A histidine on a helix of the chemotaxis protein CheX lay at the centre of the target site, between acidic side chains and a largely hydrophobic surface. A 64-residue minibinder met this site with two helices.

Target sequence: MTDDTASFELPKIMKVDDCETLHGFLAGAQGKHIAFDCSAVERLSGLSAQILVMAAGVWRGQSLDVTFGSPSDGFAQSVTMLGLNDLLFPDQVTA

Starting binder: SAREALFIAWFNLTGTIFSRARKRGVSSDRREELFDKLFAGFDLIRTVEDAKAAAEAILKLIDQ

Predicted complex (target, then binder):
Amino acid sequence: MTDDTASFELPKIMKVDDCETLHGFLAGAQGKHIAFDCSAVERLSGLSAQILVMAAGVWRGQSLDVTFGSPSDGFAQSVTMLGLNDLLFPDQVTA
Amino acid sequence: SAREALFIAWFNLTGTIFSRARKRGVSSDRREELFDKLFAGFDLIRTVEDAKAAAEAILKLIDQ
């Protein structure tokens, strides 16, 4: 089995069409590691954040990596405001 | 595990909702409104049954 990685660049703000595109990307990338580029993000909506959480849960449950690379301040602030740090960044949680 | 099963179900149900709304020609503004309802109770959806009930409610609104 190849250990392929699929990459997706998150837009500044994900509208519903962008969320649908993200979901379609993930559905087509099942079985591959996922590398999100989070550098352009200004804000995550609730819908977009939930898709990322679902992706992390599904992929990591299958022993596949999901990474959130180059997180912008907007990405980090959104994740914190939505209370999702533990779900998205389990390795970075401090006691 | 129960959480893993929930995420899989939720992911698949989300795809069904997206596909059905597009097939029905639901406008972008209306899709934003409907999908906001689907995910508004994120903290309240704890079981696959909860996710299915939420998805069925949204699908009924799409199908009207």

All structures were computed, and every effect on binding was judged from a predicted interface rather than measured. Mutated residues belong to the binder, and their contact partners to CheX.

## Mutant 1: F11W, R31I

In the starting design, F11 on helix 1 touched target H23, L26, A27, M54 and W59, while R31 on helix 2 touched V16 and formed salt bridges with D17 and E20. Binding was evaluated for F11W with R31I, which was predicted to hurt it. No reliable pose emerged, so crowding by tryptophan and lost charge pairing both remained possible causes.

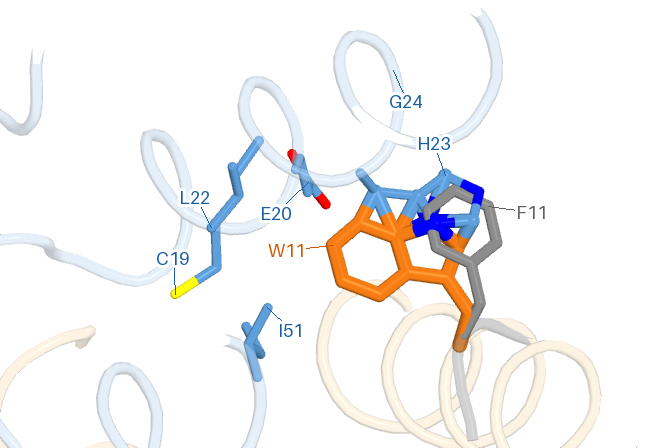
F11W near target E20, H23 and I51, with the old binder overlaid on the new pose (old side chain gray, new orange, target blue). The close-ups each come from a single predicted structure, whose polar contacts are dashed; only those that persist from model to model count as bonds in the text.

## Mutant 2: F35Y, F42E

On helix 2, F35 contacted target V16 and L47, and F42 contacted Q50, V53 and L84. Against the running best, F35Y with F42E kept predicted affinity near baseline and was not retained. Y35 preserved its contacts and hydrogen-bonded to E20, while E42 had no stable partner. The effects may have been small or offsetting.

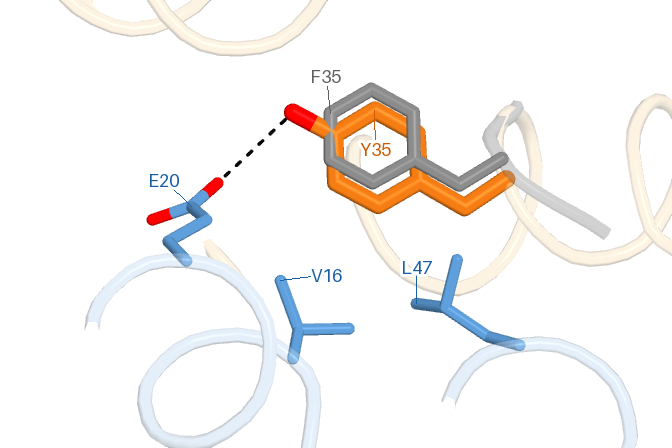
F35Y with target V16, E20 and L47.

## Mutant 3: F18L, F42Y

F18 on helix 1 lay against target E20, H23 and I51, and F42 against Q50, V53 and L84. F18L with F42Y probably impaired binding severely, according to the prediction. The binder could not be placed with confidence. Leucine may have filled the space of the F18 ring poorly, although neither mutation was tested alone.

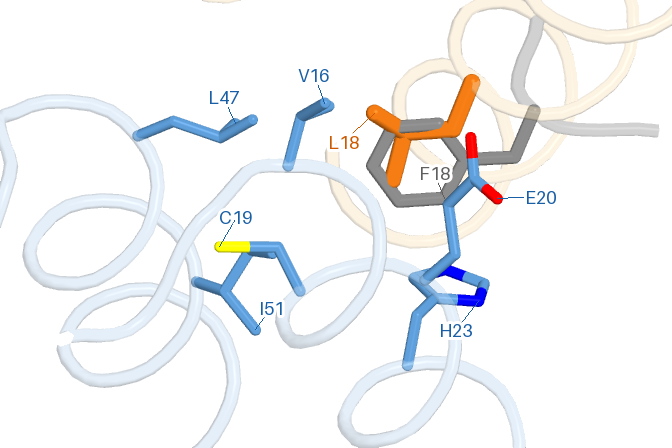
F18L near target E20, H23 and I51.

## Mutant 4: R22I, F42L

R22 on helix 1 formed a salt bridge with target E20, and F42 touched Q50, V53 and L84. Introducing R22I and F42L was predicted to leave binding intact, and the starting design stayed the running best. I22 only grazed E20 and L42 made no lasting contact, suggesting that neither original side chain was essential.

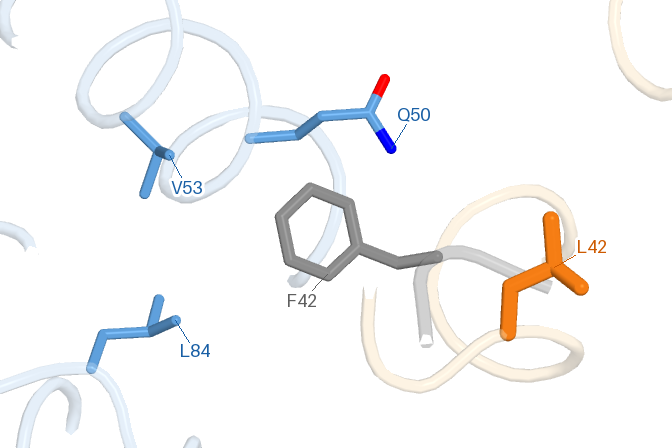
F42L with target Q50, V53 and L84.

## Mutant 5: F18Q, F35S

The F18 ring met target E20, H23 and I51, and the F35 ring met V16 and L47. Binding was modelled for F18Q with F35S, which hurt it greatly. No dependable pose was found. Smaller polar side chains plausibly left the hydrophobic surface around V16, L47 and I51 uncovered.

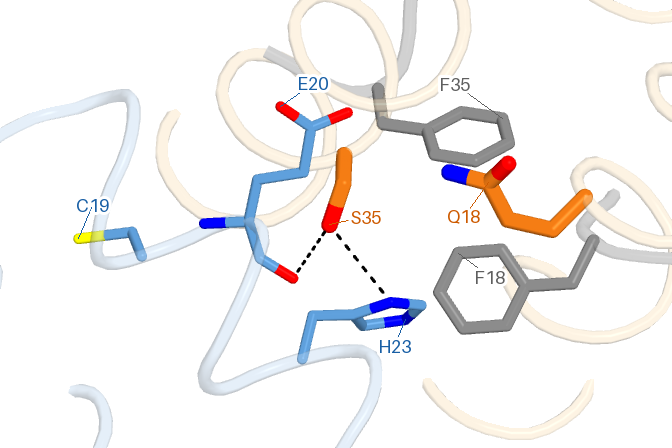
F18Q and F35S near target C19, E20 and H23, with the old binder overlaid on the new pose.

## Mutant 6: F7P, F35Y

F7 on helix 1 touched target V53, M54 and G57, and F35 touched V16 and L47. Relative to the running best, F7P with F35Y raised predicted affinity, and both were carried forward. Y35 added packing and a hydrogen bond with E20, whereas P7 merely brushed V58 and binder F42 lost contact with Q50. A hydroxyl suits a neighbouring carboxylate, but F35Y had brought no gain alongside F42E, so the credit belonged to the pair.

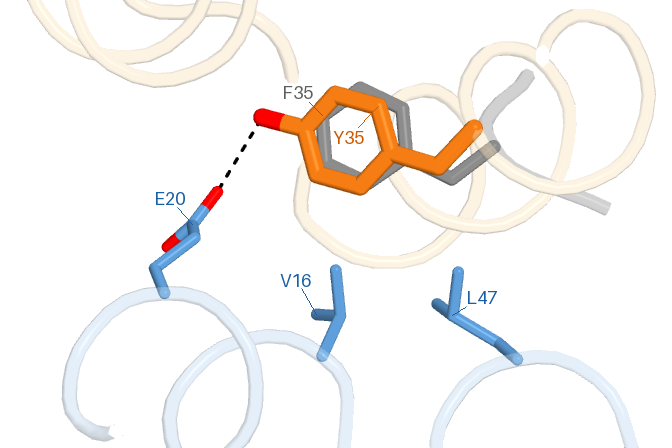
F35Y beside target V16, E20 and L47.

## Mutant 7: F11Y

F11 sat among target H23, L26, A27, M54 and W59. F11Y, which added only a hydroxyl, was predicted to impair binding severely. Y11 hydrogen-bonded to the backbone of A27 but lost M54 and W59. Accommodating the polar group apparently drew the ring away from hydrophobic contacts worth more than the new bond.

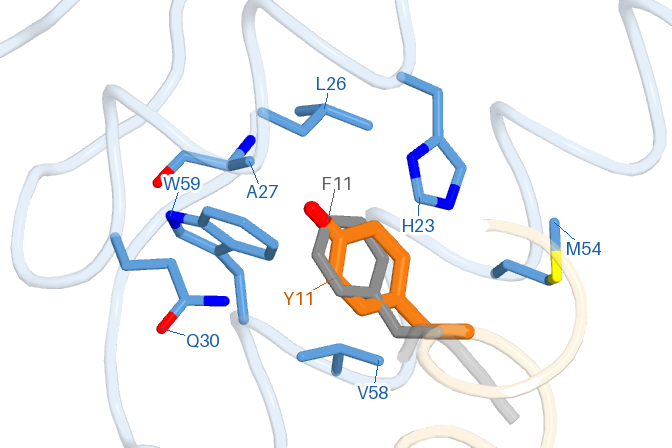
F11Y among target H23, A27, M54 and W59.

## Mutant 8: S28F

S28 on helix 2 made only glancing contact with target V16. Introducing S28F lowered computed binding. F28 rested against V16 and D17, but the salt bridges from binder R22 to E20 and from binder R31 to D17 disappeared. The bulky ring likely disturbed the charge pairing around it.

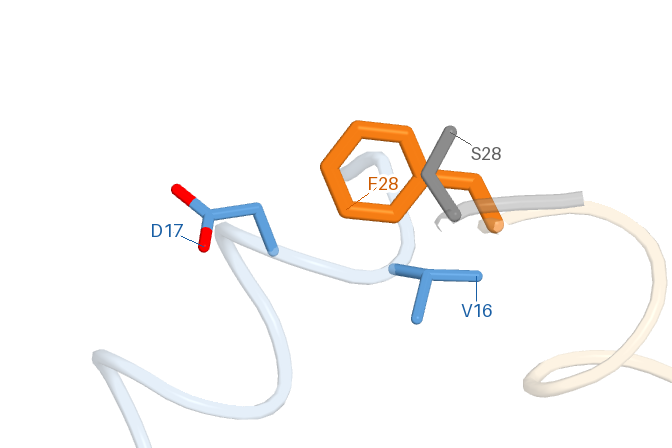
S28F with target V16 and D17.

## Mutant 9: E4L, W10I

On helix 1 of the running best, E4 had no persistent contact and W10 touched target M54. Binding was evaluated for E4L with W10I, which was predicted to help, and both were kept. L4 lay against G61 and Q62, while I10 scarcely reached M54. Binder F39 gained contact with M54, and binder E32 lost V16. Leucine may have secured this edge of the interface, though its share was not isolated.

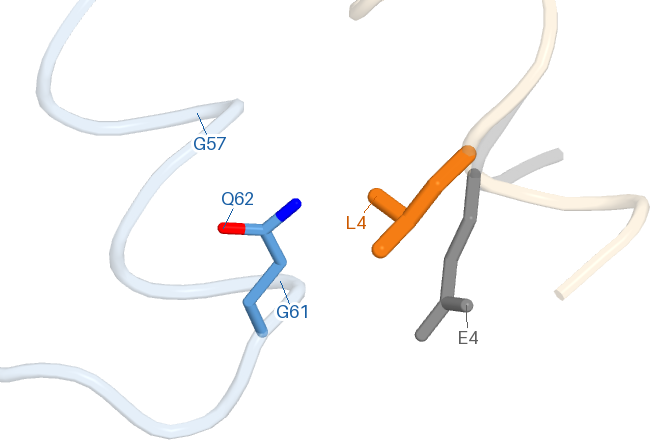
E4L with target G57, G61 and Q62.

## Mutant 10: F11A, D36L

F11 filled the pocket lined by target H23, L26, A27, M54 and W59, and D36 on helix 2 skimmed L47. With the running best as the baseline, F11A with D36L lowered predicted affinity. A11 kept only M54 and its backbone hydrogen bond to H23. L36 settled against L47 and binder E32 regained V16, which seemingly could not offset the emptied pocket.

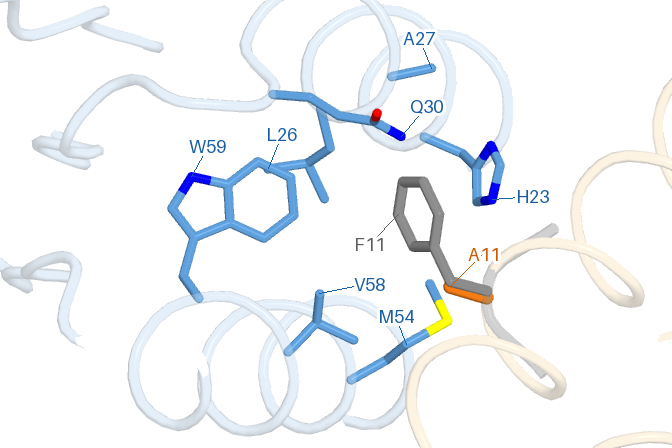
F11A among target H23, L26, M54 and W59.

## Mutant 11: L4K, F39Y

L4 contacted target G61 and Q62, and F39 on helix 2 contacted L47, Q50 and M54. As modelled, L4K with F39Y probably impaired binding. K4 lost Q62 and Y39 lost M54, although binder F11 gained V58. Both mutations added polarity where nonpolar side chains had fitted, and either could have been responsible.

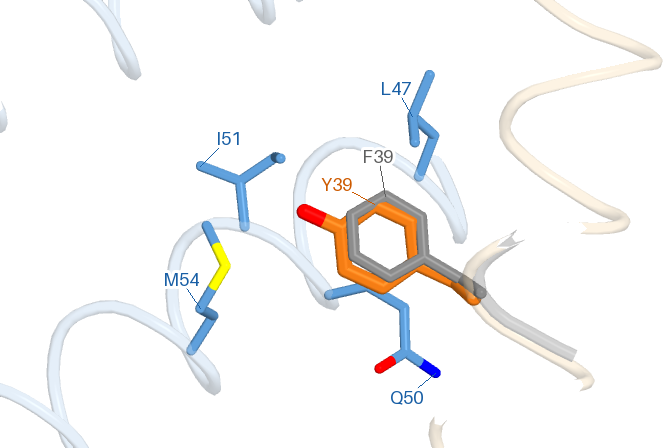
F39Y with target L47, Q50, I51 and M54.

## Mutant 12: G15L

G15 on helix 1 hydrogen-bonded through its backbone to target H23. Introducing G15L was predicted to lower binding. L15 touched H23 and A27, and binder E32 regained V16, but the hydrogen bond was gone. Lacking a side chain, glycine presumably allowed a close approach that leucine blocked.

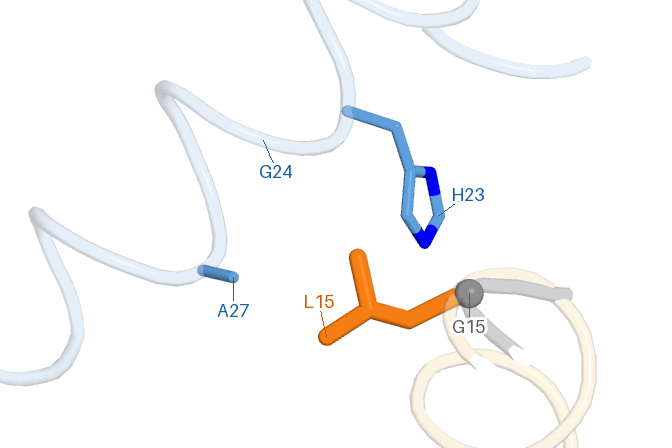
G15L with target H23, G24 and A27.

## Mutant 13: F11Q, N12D

F11 contacted target H23, L26, A27, M54 and W59, while its neighbour N12 just reached Q30. Binding was computed for F11Q with N12D, which hurt it. Q11 kept the backbone bond to H23 but leaned only on M54 and V58. D12 had no stable partner, and binder T14 lost M54. Polar glutamine was likely a poor substitute for the ring.

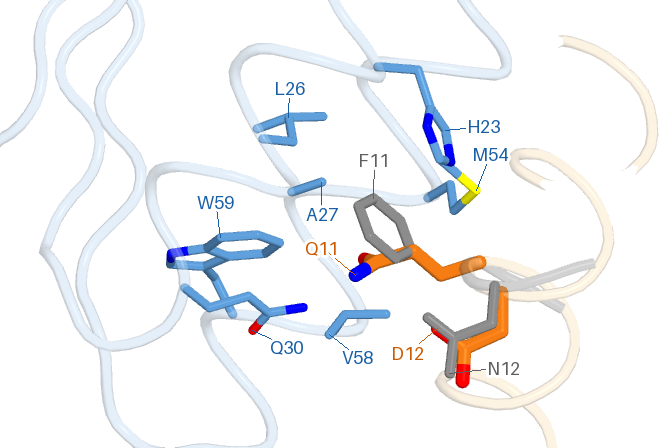
F11Q and N12D near target H23, Q30, M54 and V58.

## Mutant 14: I45A

I45 lay in a binder loop and made no sustained contact with CheX. Compared with the running best, I45A raised predicted affinity and was carried forward. A45 likewise had no regular partner, so the contacts did not explain the gain.

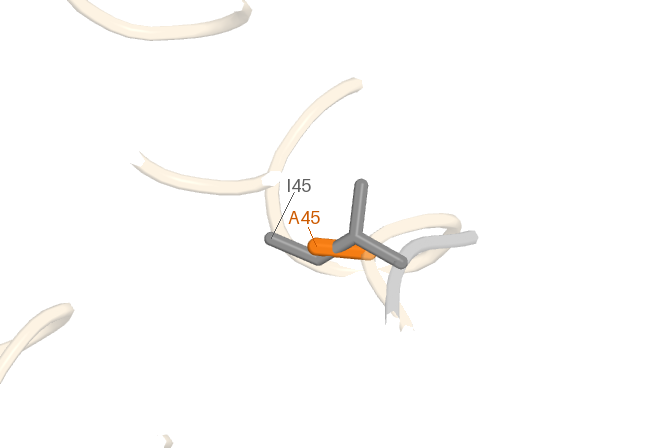
I45A, with no target residue close enough to be drawn.

## Mutant 15: F11V, T14I

F11 occupied its pocket between target H23 and W59, and T14, one helical turn along, touched H23 and M54. F11V with T14I probably caused a large loss of binding, by the prediction. I14 kept the same partners, whereas V11 retained the backbone bond to H23 but otherwise met only M54 and V58. Valine was likely too short for the pocket, though the bulkier I14 may also have contributed.

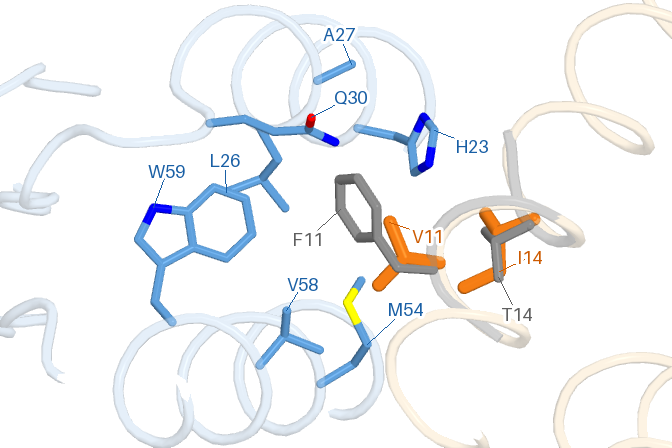
F11V and T14I near target H23, M54, V58 and W59.

## Mutant 16: R31E, F39W

R31 touched target V16 and paired with D17 and E20, while F39 contacted L47, Q50, I51 and M54. Introducing R31E and F39W sharply lowered predicted binding. E31 placed a negative charge beside D17 and E20, and W39 lost I51. Binder Y35 lost its packing and hydrogen bond with E20, although binder F18 gained C19. Repulsion was a likely cause, but was not separated from the effect of the larger ring.

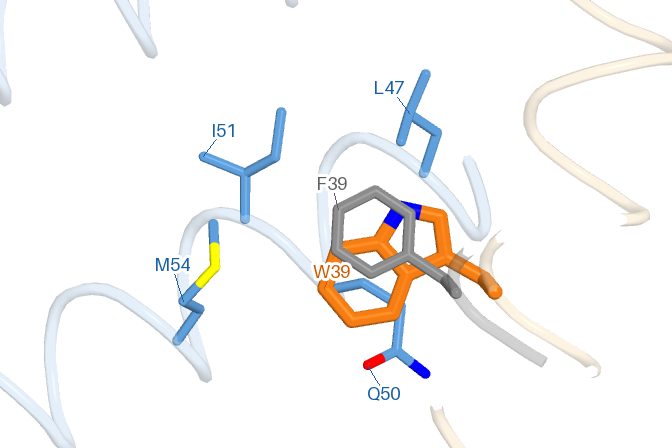
F39W with target L47, Q50, I51 and M54.

## The best design and the preferences of CheX

The best design was mutant 14, which carried E4L, F7P, W10I, F35Y and I45A. Its interface was modelled with confidence, and its predicted binding was far better than that of the start.

Final binder: SARLALPIAIFNLTGTIFSRARKRGVSSDRREELYDKLFAGFDLARTVEDAKAAAEAILKLIDQ

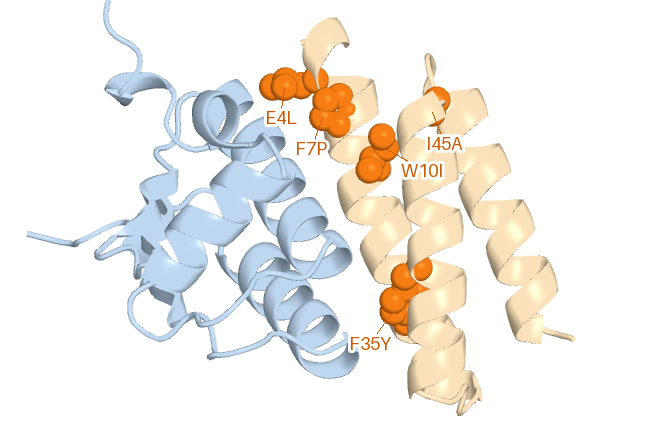
The final complex, with CheX pale blue, the binder pale orange and side chains that differ from the start as orange spheres.

On binder helix 1, the predictions favored phenylalanine at position 11 to fill the pocket beside target H23, and glycine at 15 to let the backbone hydrogen-bond to that histidine. Paired mutations gave less direct support to T14 beside H23 and M54, L4 against G61 and Q62, and the F18 and F39 rings around I51. At the acidic patch of target D17 and E20, the favored arrangement combined a positive R31 with the ring and hydroxyl of Y35. Binder R22 also paired there but appeared replaceable, as did the aromatic residues at 7, 10 and 42.

The predictions argued against smaller, larger or more polar replacements for F11, and against bulk at 15 or 28. With the caution due to paired mutations, they also disfavored removing the ring at 18, adding polarity at 4 and 39, and placing a negative charge at 31.